# Mutating an antibody Fv against Darcynin

Target, the bacterial protein Darcynin: MSTEPQTMTLFMLVRTTPAWLALAPKDRFAFFDAHIDPLLAAQPAVKLRFYDAEFYDARVSDVLVWETADQAAYRAIVEGLRETPFWDHYFHIVDIIPAIENAYADHYDAKLIGAAA

Starting Fv (each chain numbered sequentially, with H: for heavy, L: for light and no prefix for the target): VH: EVKLEESGGGLVQPGGSMKLSCAASGFKVSEKTMDWVRQSPEKGLEWVAEIMKESLGGAIHYAESVKGRFTVSRDDSKSSVYLQMNSLRAEDTGIYYCSGFYLNYWGQGTLVTVSA VL: QVVLTQSPGIMSASPGEKVTITCSASSSKYLMYWFQQKPGTSPKLWIYSTSFLSSGVPARFRGSGSGTSYSLTISRMEAEDAATYYCQQNGDNYVTFGGGTKLEIK

The predicted pose of the binder on its target:
Amino acid sequence: MSTEPQTMTLFMLVRTTPAWLALAPKDRFAFFDAHIDPLLAAQPAVKLRFYDAEFYDARVSDVLVWETADQAAYRAIVEGLRETPFWDHYFHIVDIIPAIENAYADHYDAKLIGAAA
Amino acid sequence: EVKLEESGGGLVQPGGSMKLSCAASGFKVSEKTMDWVRQSPEKGLEWVAEIMKESLGGAIHYAESVKGRFTVSRDDSKSSVYLQMNSLRAEDTGIYYCSGFYLNYWGQGTLVTVSA
Amino acid sequence: QVVLTQSPGIMSASPGEKVTITCSASSSKYLMYWFQQKPGTSPKLWIYSTSFLSSGVPARFRGSGSGTSYSLTISRMEAEDAATYYCQQNGDNYVTFGGGTKLEIK
């Protein structure tokens, strides 16, 4: 039984809406800087990476990759997002897929999948 | 916690110069678009200048009323944004605010008085 | 360049009255933002992206509008709502404020 907090990766699949696509760029920047970034800054234990997906998937426009061992911090960010137009107004939340990197290898003390060494 | 604190205001003669500072904490000044906004009883709130975050190219924009006289800069190592004001005029009198996160966070303001 | 015209410049309302403050914009390209300012304090972002309340703003406030016509509405005036309200829009290379509306309690 591990006593260490377990790091999870959460793949949040989203699709831009017509409301988002109609915004002038500076209103998009203002929205993120003023209302999204403070949610992230309040939870430094959570890392976010943004990936463009519209070139490869007709349903999903972006993938937000959340990484943390602090699930309460992740949930606080999500509760905050749901209080803004991010959630189902500018972006439709298609799915959230939680995952644990190389859990099989960690369990059996085996070589990490995809590692060079 | 995001905090902004302006300093450097005071009394200055017309034609003079003054440099305002905005000390920031809780974020890196190069990572956020920053604005200077001034306020007077006659004009209310009046936008002065903006420096865009570095990830958007760091462009600097000025209100027409100050273009050519005012210069915005920033310095991450000092966690600060600056407003260099030259050729000051009576109509530049007012409280000057530093603002970040697209006007979501404001400092307390610093008073600039341009008077003979 | 966008010009914002706020109306009225000053008004009074009794407790419980509905209040409407308007802001006309010369361009339909951008969203509207509203700021509340009380004497001796810095402006506070009150309503963003035309219709969304900032955190902590009472539910009696509403932002609405589209195109060139926008409003801030208070469904039931309270004494704490007495303040000056400014509308604001972002432009590509500028920021514009309205002239302000001073709202007083009767």
């Amino acid at each position: 039984m591990s006593t260490e907090p377990q790091t999870m990766t959460l793949f949040m699949l989203v699709r831009t809406t017509p409301a988002w696509l109609a915004l002038a760029p500076k209103d998009r920047f203002a929205f993120f800087d003023a209302h999204i970034d403070p949610l992230l800054a309040a939870q430094p234990a959570v890392k976010l990476r943004f990936y463009d997906a519209e070139f490869y998937d007709a349903r999903v426009s972006d993938v937000l990759v959340w990484e943390t061992a602090d699930q309460a911090a992740y949930r606080a960010i999500v509760e905050g997002l749901r209080e803004t137009p991010f959630w189902d107004h500018y972006f439709h939340i298609v799915d959230i897929i939680p995952a644990i990197e190389n859990a099989y290898a960690d369990h059996y003390d085996a070589k990490l999948i995809g590692a060079a060494a | 916690e995001v905090k902004l604190e302006e300093s450097g205001g005071g009394l200055v003669q017309p034609g003079g110069s003054m440099k305002l500072s905005c000390a920031a904490s809780g974020f890196k000044v190069s990572e956020k678009t920053m604005d200077w906004v001034r306020q007077s009883p006659e004009k209310g709130l009046e936008w002065v200048a903006e420096i865009m975050k570095e990830s958007l190219g760091g462009a600097i924009h000025y209100a027409e009323s100050v273009k050519g006289r005012f210069t915005v800069s920033r310095d991450d190592s000092k966690s600060s944004v600056y407003l260099q004001m030259n050729s000051l005029r009576a109509e530049d009198t007012g409280i000057y605010y530093c603002s970040g996160f697209y006007l979501n966070y404001w400092g307390q303001g610093t008073l600039v008085t341009v008077s003979a | 360049q966008v010009v914002l015209t706020q109306s009225p410049g000053i008004m009074s309302a009794s407790p419980g009255e509905k209040v409407t403050i308007t802001c006309s914009a010369s361009s339909s390209k951008y969203l509207m933002y509203w700021f509340q300012q009380k004497p001796g304090t810095s402006p506070k972002l009150w309503i963003y992206s035309t219709s969304f309340l900032s955190s902590g703003v009472p539910a009696r406030f509403r932002g609405s509008g589209s195109g060139t016509s926008y409003s801030l509405t208070i469904s039931r005036m309270e004494a704490e709502d007495a303040a000056t309200y400014y509308c604001q829009q972002n432009g590509d290379n500028y920021v514009t404020f309205g002239g302000g509306t001073k709202l007083e309690i009767k």

All structures and binding effects described here are computed predictions, not measurements.

## Design 1: H:F101G and L:L31V

H:Phe101 in CDR-H3 only grazes the target's Asp33 and Ala34, while L:Leu31 in CDR-L1 rests against Leu23 and Asp27. Shrinking them to glycine and valine produces predicted binding about equivalent to the starting design's, and neither mutation is kept.

L:Val31 reaches the same partners and H:Gly101 still brushes Asp33, so the removed bulk probably adds little. A salt bridge from H:Lys32 to Asp37 disappears without evident net cost.

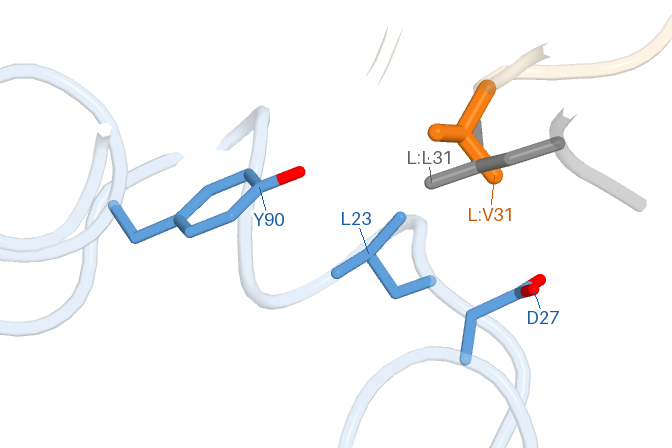
L:L31V beside Leu23, Asp27 and Tyr90, with the old side chain gray, the new one orange and target residues blue. The close-ups each come from a single predicted structure, whose polar contacts are dashed; only those that persist from model to model count as bonds in the text.

## Design 2: L:Y48N and L:N90D

The framework residue L:Tyr48 lies against Phe31, His35 and Pro85. L:Asn90 in CDR-L3 contacts Lys26 and hydrogen-bonds to Asp27. Carrying both mutations, the binder is predicted to bind far worse than the starting design.

The complex cannot be modeled reliably, so the new contacts are unknown. Losing an aromatic ring or placing a negative charge beside Asp27 could each be responsible.

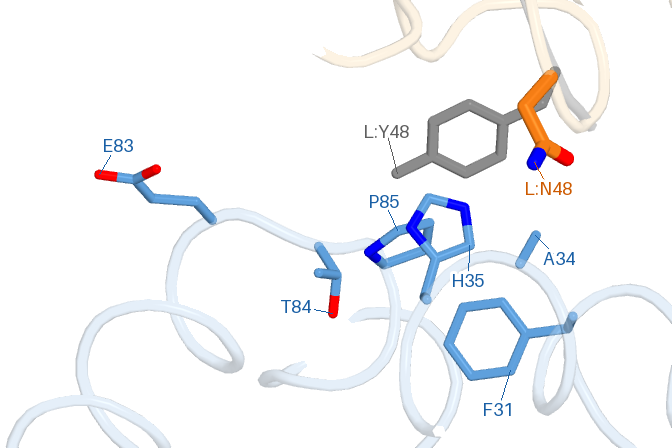
L:Y48N with the target's Phe31, His35, Pro85 and their neighbors.

## Design 3: H:Y102W and L:L31Y

H:Tyr102 in CDR-H3 sits on a helical patch formed by Lys26, Phe29, Ala30 and Asp33, and L:Leu31 touches Leu23 and Asp27. Modeling suggests that enlarging both greatly loosens binding relative to the starting design.

No dependable arrangement of the complex emerges. One or both of the larger side chains may not fit against the target.

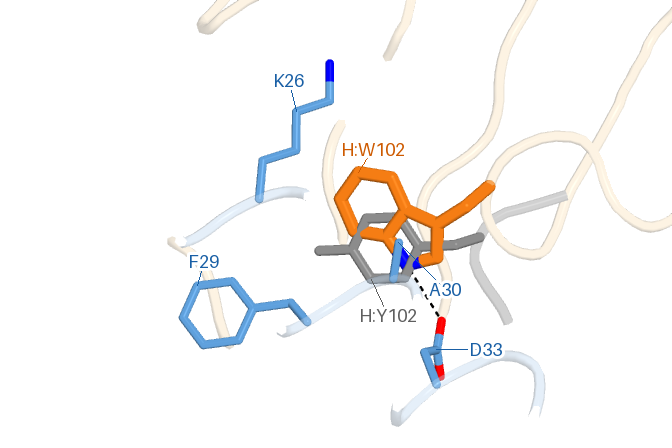
H:Y102W with the target's Lys26, Phe29, Ala30 and Asp33.

## Design 4: L:F52W

L:Phe52 in CDR-L2 leans on Pro85 in a target loop. Tryptophan here produces tighter predicted binding than the starting design, making this the best design so far.

L:Trp52 retains Pro85 and also reaches Thr84 and His89. The gain belongs to this mutation alone, probably because the broader indole ring covers more of the loop.

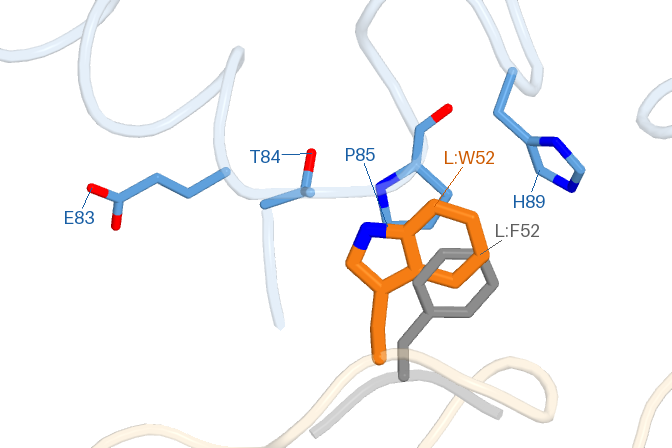
L:F52W with the target's Glu83, Thr84, Pro85 and His89.

## Design 5: L:W52M and L:Y94F

L:Trp52 covers Thr84, Pro85 and His89, while L:Tyr94 in CDR-L3 makes a backbone hydrogen bond to Lys26. With methionine and phenylalanine in their places, the binder is expected to bind far worse than the best design so far.

L:Met52 keeps Pro85 and His89 but loses Thr84, and L:Phe94 preserves the backbone bond. A flexible chain may be a poor substitute for a flat ring, although the missing tyrosine hydroxyl could also matter.

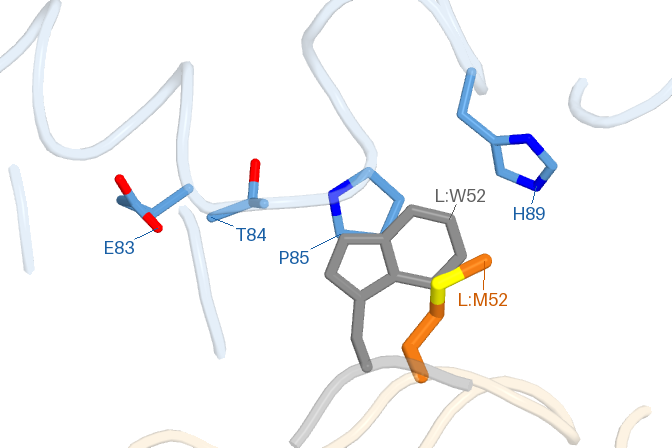
L:W52M with the target's Glu83, Thr84, Pro85 and His89.

## Design 6: H:K53R and L:L31V

H:Lys53 in CDR-H2 forms a salt bridge with Asp33, and L:Leu31 meets Leu23 and Asp27. The modeled complex suggests that these conservative mutations tighten binding versus the best design so far, and both are carried forward.

H:Arg53 and L:Val31 keep the same partners, so the contacts do not explain the gain. Arginine's guanidinium group may pair better with the carboxylate, but neither mutation is tested alone.

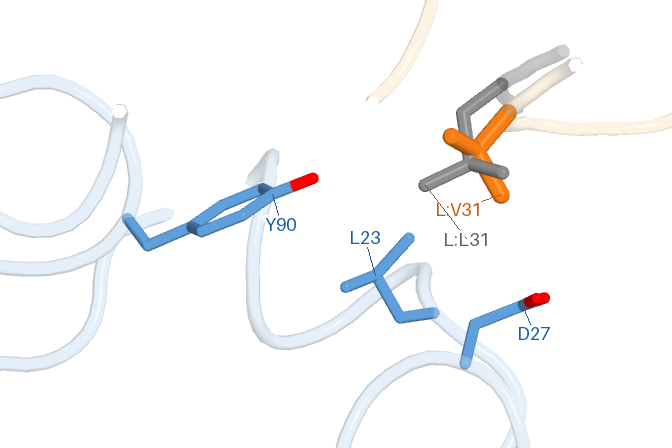
L:L31V with the target's Leu23, Asp27 and Tyr90.

## Design 7: H:F101N and H:Y102F

H:Phe101 makes only glancing contact with Asp33 and Ala34, whereas H:Tyr102 lies across Lys26, Phe29, Ala30 and Asp33. Compared with the best design so far, the pair of mutations produces tighter computed binding, and both are kept.

H:Asn101 settles against Asp33 and hydrogen-bonds to its backbone, while H:Phe102 holds the same patch as tyrosine. H:Arg53 now also presses against Asp33, and L:Ser49 against Tyr90, though the bridge from H:Lys32 to Asp37 is lost. The new hydrogen bond is a plausible cause, but its effect cannot be separated from removal of the hydroxyl.

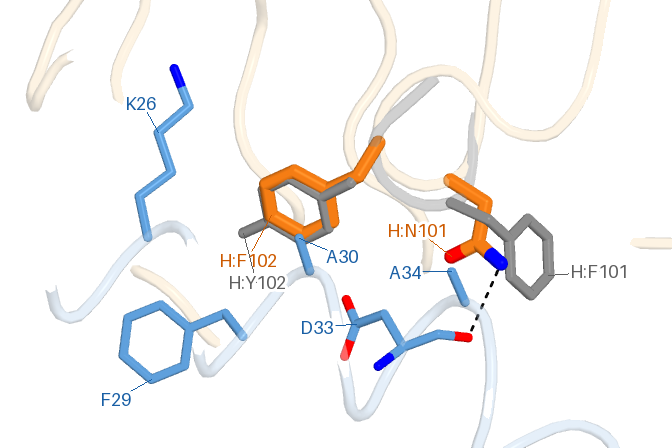
H:Y102F and H:F101N with the target's Lys26, Phe29, Ala30, Asp33 and Ala34.

## Design 8: L:S49Q and L:Y94F

L:Ser49 in CDR-L2 touches and hydrogen-bonds to Tyr90, and L:Tyr94 has its backbone bond to Lys26. Carrying glutamine and phenylalanine here, the binder is predicted to bind worse than the best design so far.

Those interactions survive, and L:Gln49 adds contact with Phe31 and a hydrogen bond to the Asp27 backbone. However, H:Asn104 comes away from Ala34. The longer side chain may shift the fit, or the cost may lie with L:Y94F, which design 5 also contains.

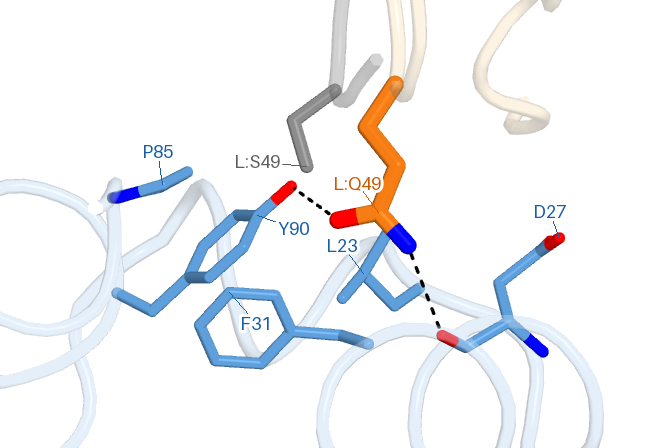
L:S49Q with the target's Leu23, Asp27, Phe31, Pro85 and Tyr90.

## Design 9: L:S49R

The small L:Ser49, hydrogen-bonded to Tyr90, becomes a long, positively charged arginine. The calculation suggests that this greatly loosens binding versus the best design so far.

The binder's placement is too uncertain to assign contacts. Together with design 8, the result hints that this position has little room for a long side chain.

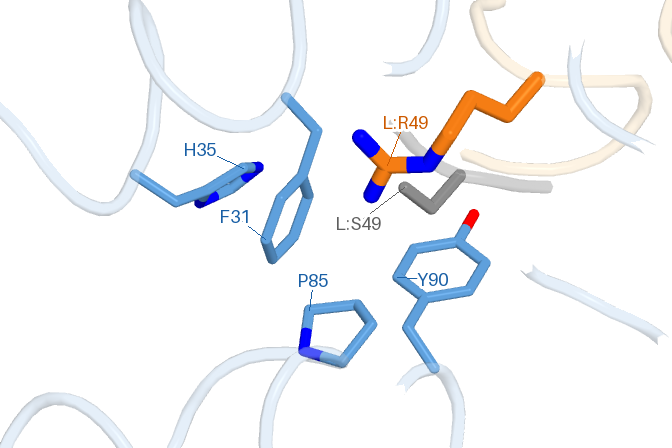
L:S49R with the target's Phe31, His35, Pro85 and Tyr90.

## Design 10: L:Y48R

The ring of L:Tyr48 spans Phe31, His35 and Pro85. Arginine in its place produces much looser predicted binding than the best design so far.

L:Arg48 touches Ala34 and His35 but gives up Phe31 and Pro85. Packing is also lost between H:Asn104 and Ala34 and between L:Ser49 and Tyr90. This largely nonpolar patch probably needs an aromatic partner, which is consistent with design 2.

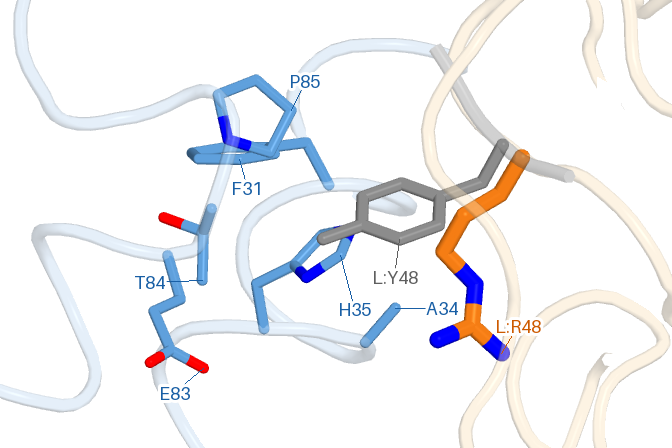
L:Y48R with target residues including Phe31, Ala34, His35 and Pro85.

## Design 11: L:G91E

L:Gly91 in CDR-L3 makes a backbone hydrogen bond to Lys26. Carrying glutamate here, the binder is expected to bind much like the best design so far, and the mutation is not kept.

The backbone bond persists, and the added carboxylate forms no salt bridge. The position appears to work through its main chain.

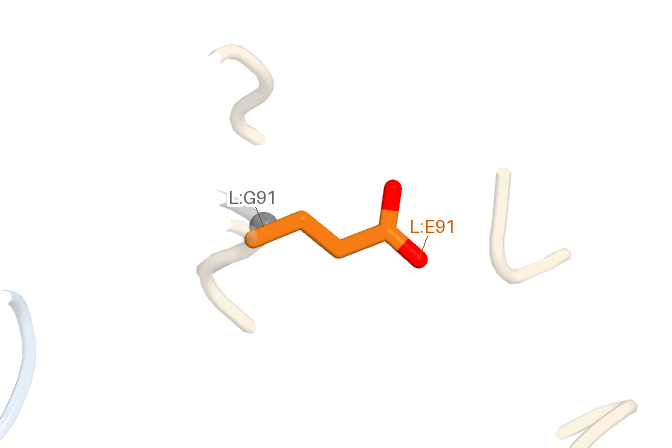
L:G91E, with no target residue near enough to be drawn.

## Design 12: L:Y33T

L:Tyr33 in CDR-L1 hydrogen-bonds to Asp27. The modeled complex suggests that threonine leaves binding about unchanged from the best design so far, so tyrosine stays.

The shorter L:Thr33 has no lasting contact with the target, while L:Ser49 gains contact with Pro85. Either the tyrosine's hydrogen bond is worth little, or the new packing offsets its loss.

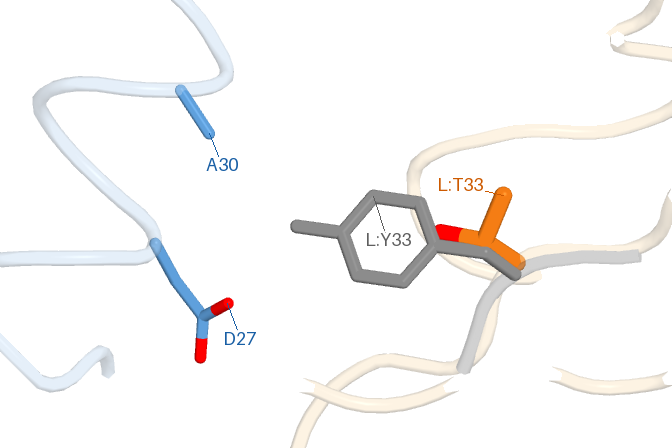
L:Y33T with the target's Asp27 and Ala30.

## Design 13: H:N101D and L:N90D

H:Asn101 rests on Asp33 and bonds to its backbone, while L:Asn90 touches Lys26 and bonds to Asp27. Turning both into aspartate produces far looser computed binding than the best design so far.

There is no trustworthy model of the new contacts. Each mutation removes a hydrogen-bond donor and puts negative charge near a target aspartate, so repulsion is a likely reason. Design 2 shares L:N90D, but neither design isolates it.

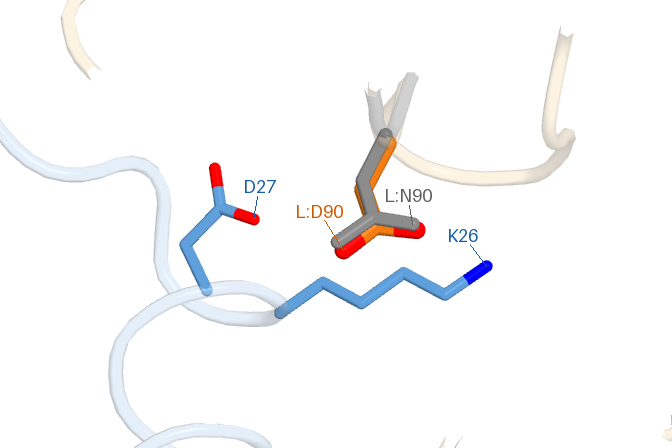
L:N90D with the target's Lys26 and Asp27.

## Design 14: H:F102L and L:D92S

H:Phe102 covers Lys26, Phe29, Ala30 and Asp33, while L:Asp92 in CDR-L3 just skims Ala24 and Lys26. With leucine and serine there, the binder is predicted to bind worse than the best design so far.

L:Ser92 remains peripheral. H:Leu102 meets Lys26, Asp27 and Ala30 but no longer Phe29 or Asp33. Asp33 also loses its interactions with H:Asn101 and its packing with H:Arg53, though it gains a salt bridge with H:Lys32, and H:Glu50 gains packing against Lys26. Loss of the ring is the likelier cause of this rearrangement.

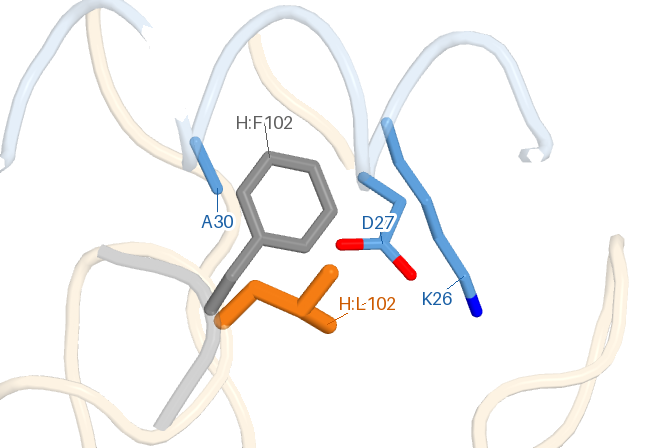
H:F102L with the target's Lys26, Asp27 and Ala30, the previous binder superimposed on the new pose.

## Design 15: H:F102A

Alanine removes the ring with which H:Phe102 contacts Lys26, Phe29, Ala30 and Asp33. The model suggests that this greatly loosens binding versus the best design so far.

H:Ala102 scarcely reaches Lys26, Asp27 and Ala30, and the backbone bond from L:Gly91 to Lys26 is lost. The ring seems to anchor CDR-H3 on the helix and may steady the neighboring light-chain contacts.

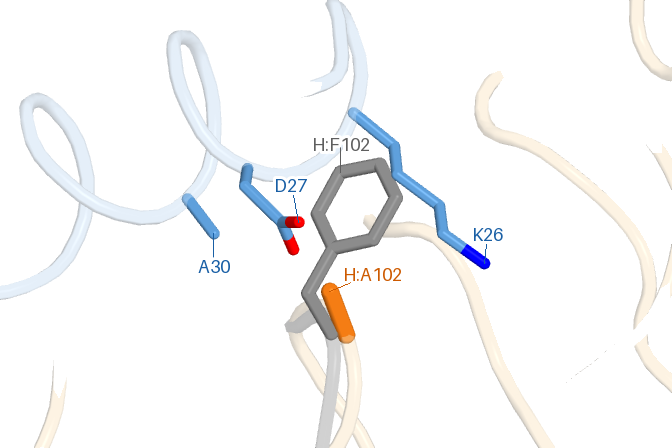
H:F102A with the target's Lys26, Asp27 and Ala30, the previous binder overlaid on the new pose.

## The resulting binder and what Darcynin favors

The best design overall is design 7, which carries H:K53R, H:F101N, H:Y102F, L:L31V and L:F52W. It is predicted to bind far better than the starting design, and its interface is modeled with confidence.

Final sequence: VH: EVKLEESGGGLVQPGGSMKLSCAASGFKVSEKTMDWVRQSPEKGLEWVAEIMRESLGGAIHYAESVKGRFTVSRDDSKSSVYLQMNSLRAEDTGIYYCSGNFLNYWGQGTLVTVSA VL: QVVLTQSPGIMSASPGEKVTITCSASSSKYVMYWFQQKPGTSPKLWIYSTSWLSSGVPARFRGSGSGTSYSLTISRMEAEDAATYYCQQNGDNYVTFGGGTKLEIK

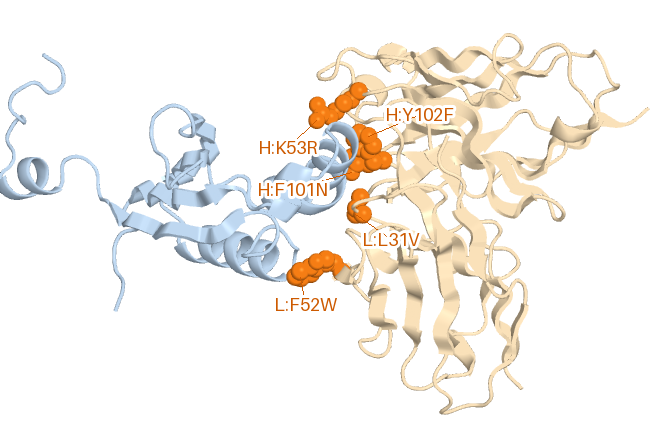
The final complex, with the target pale blue, the binder pale orange and side chains that differ from the start as orange spheres.

The predictions favor an interface built on aromatic rings: H:Phe102 on the helical face from Lys26 to Asp33, L:Tyr48 against Phe31, His35 and Pro85, and the broad L:Trp52 over Thr84, Pro85 and His89.

Around these, they favor complementary charges and neutral hydrogen-bond donors. H:Arg53 and H:Asn101 engage Asp33, while L:Asn90 bonds to Asp27. Lys26 pairs with H:Glu50 and takes backbone bonds from L:Gly91 and L:Tyr94. Compact side chains appear to suit L:Val31 and L:Ser49, although much of the evidence outside the aromatic anchors comes from paired mutations. L:G91E and L:Y33T are tolerated without predicted benefit.

The predictions argue against replacing the anchor rings with small, flexible or charged side chains, and against lengthening L:Ser49. Paired mutations also warn against enlarging H:102 and L:31 together, and against placing acidic side chains opposite Asp27 and Asp33.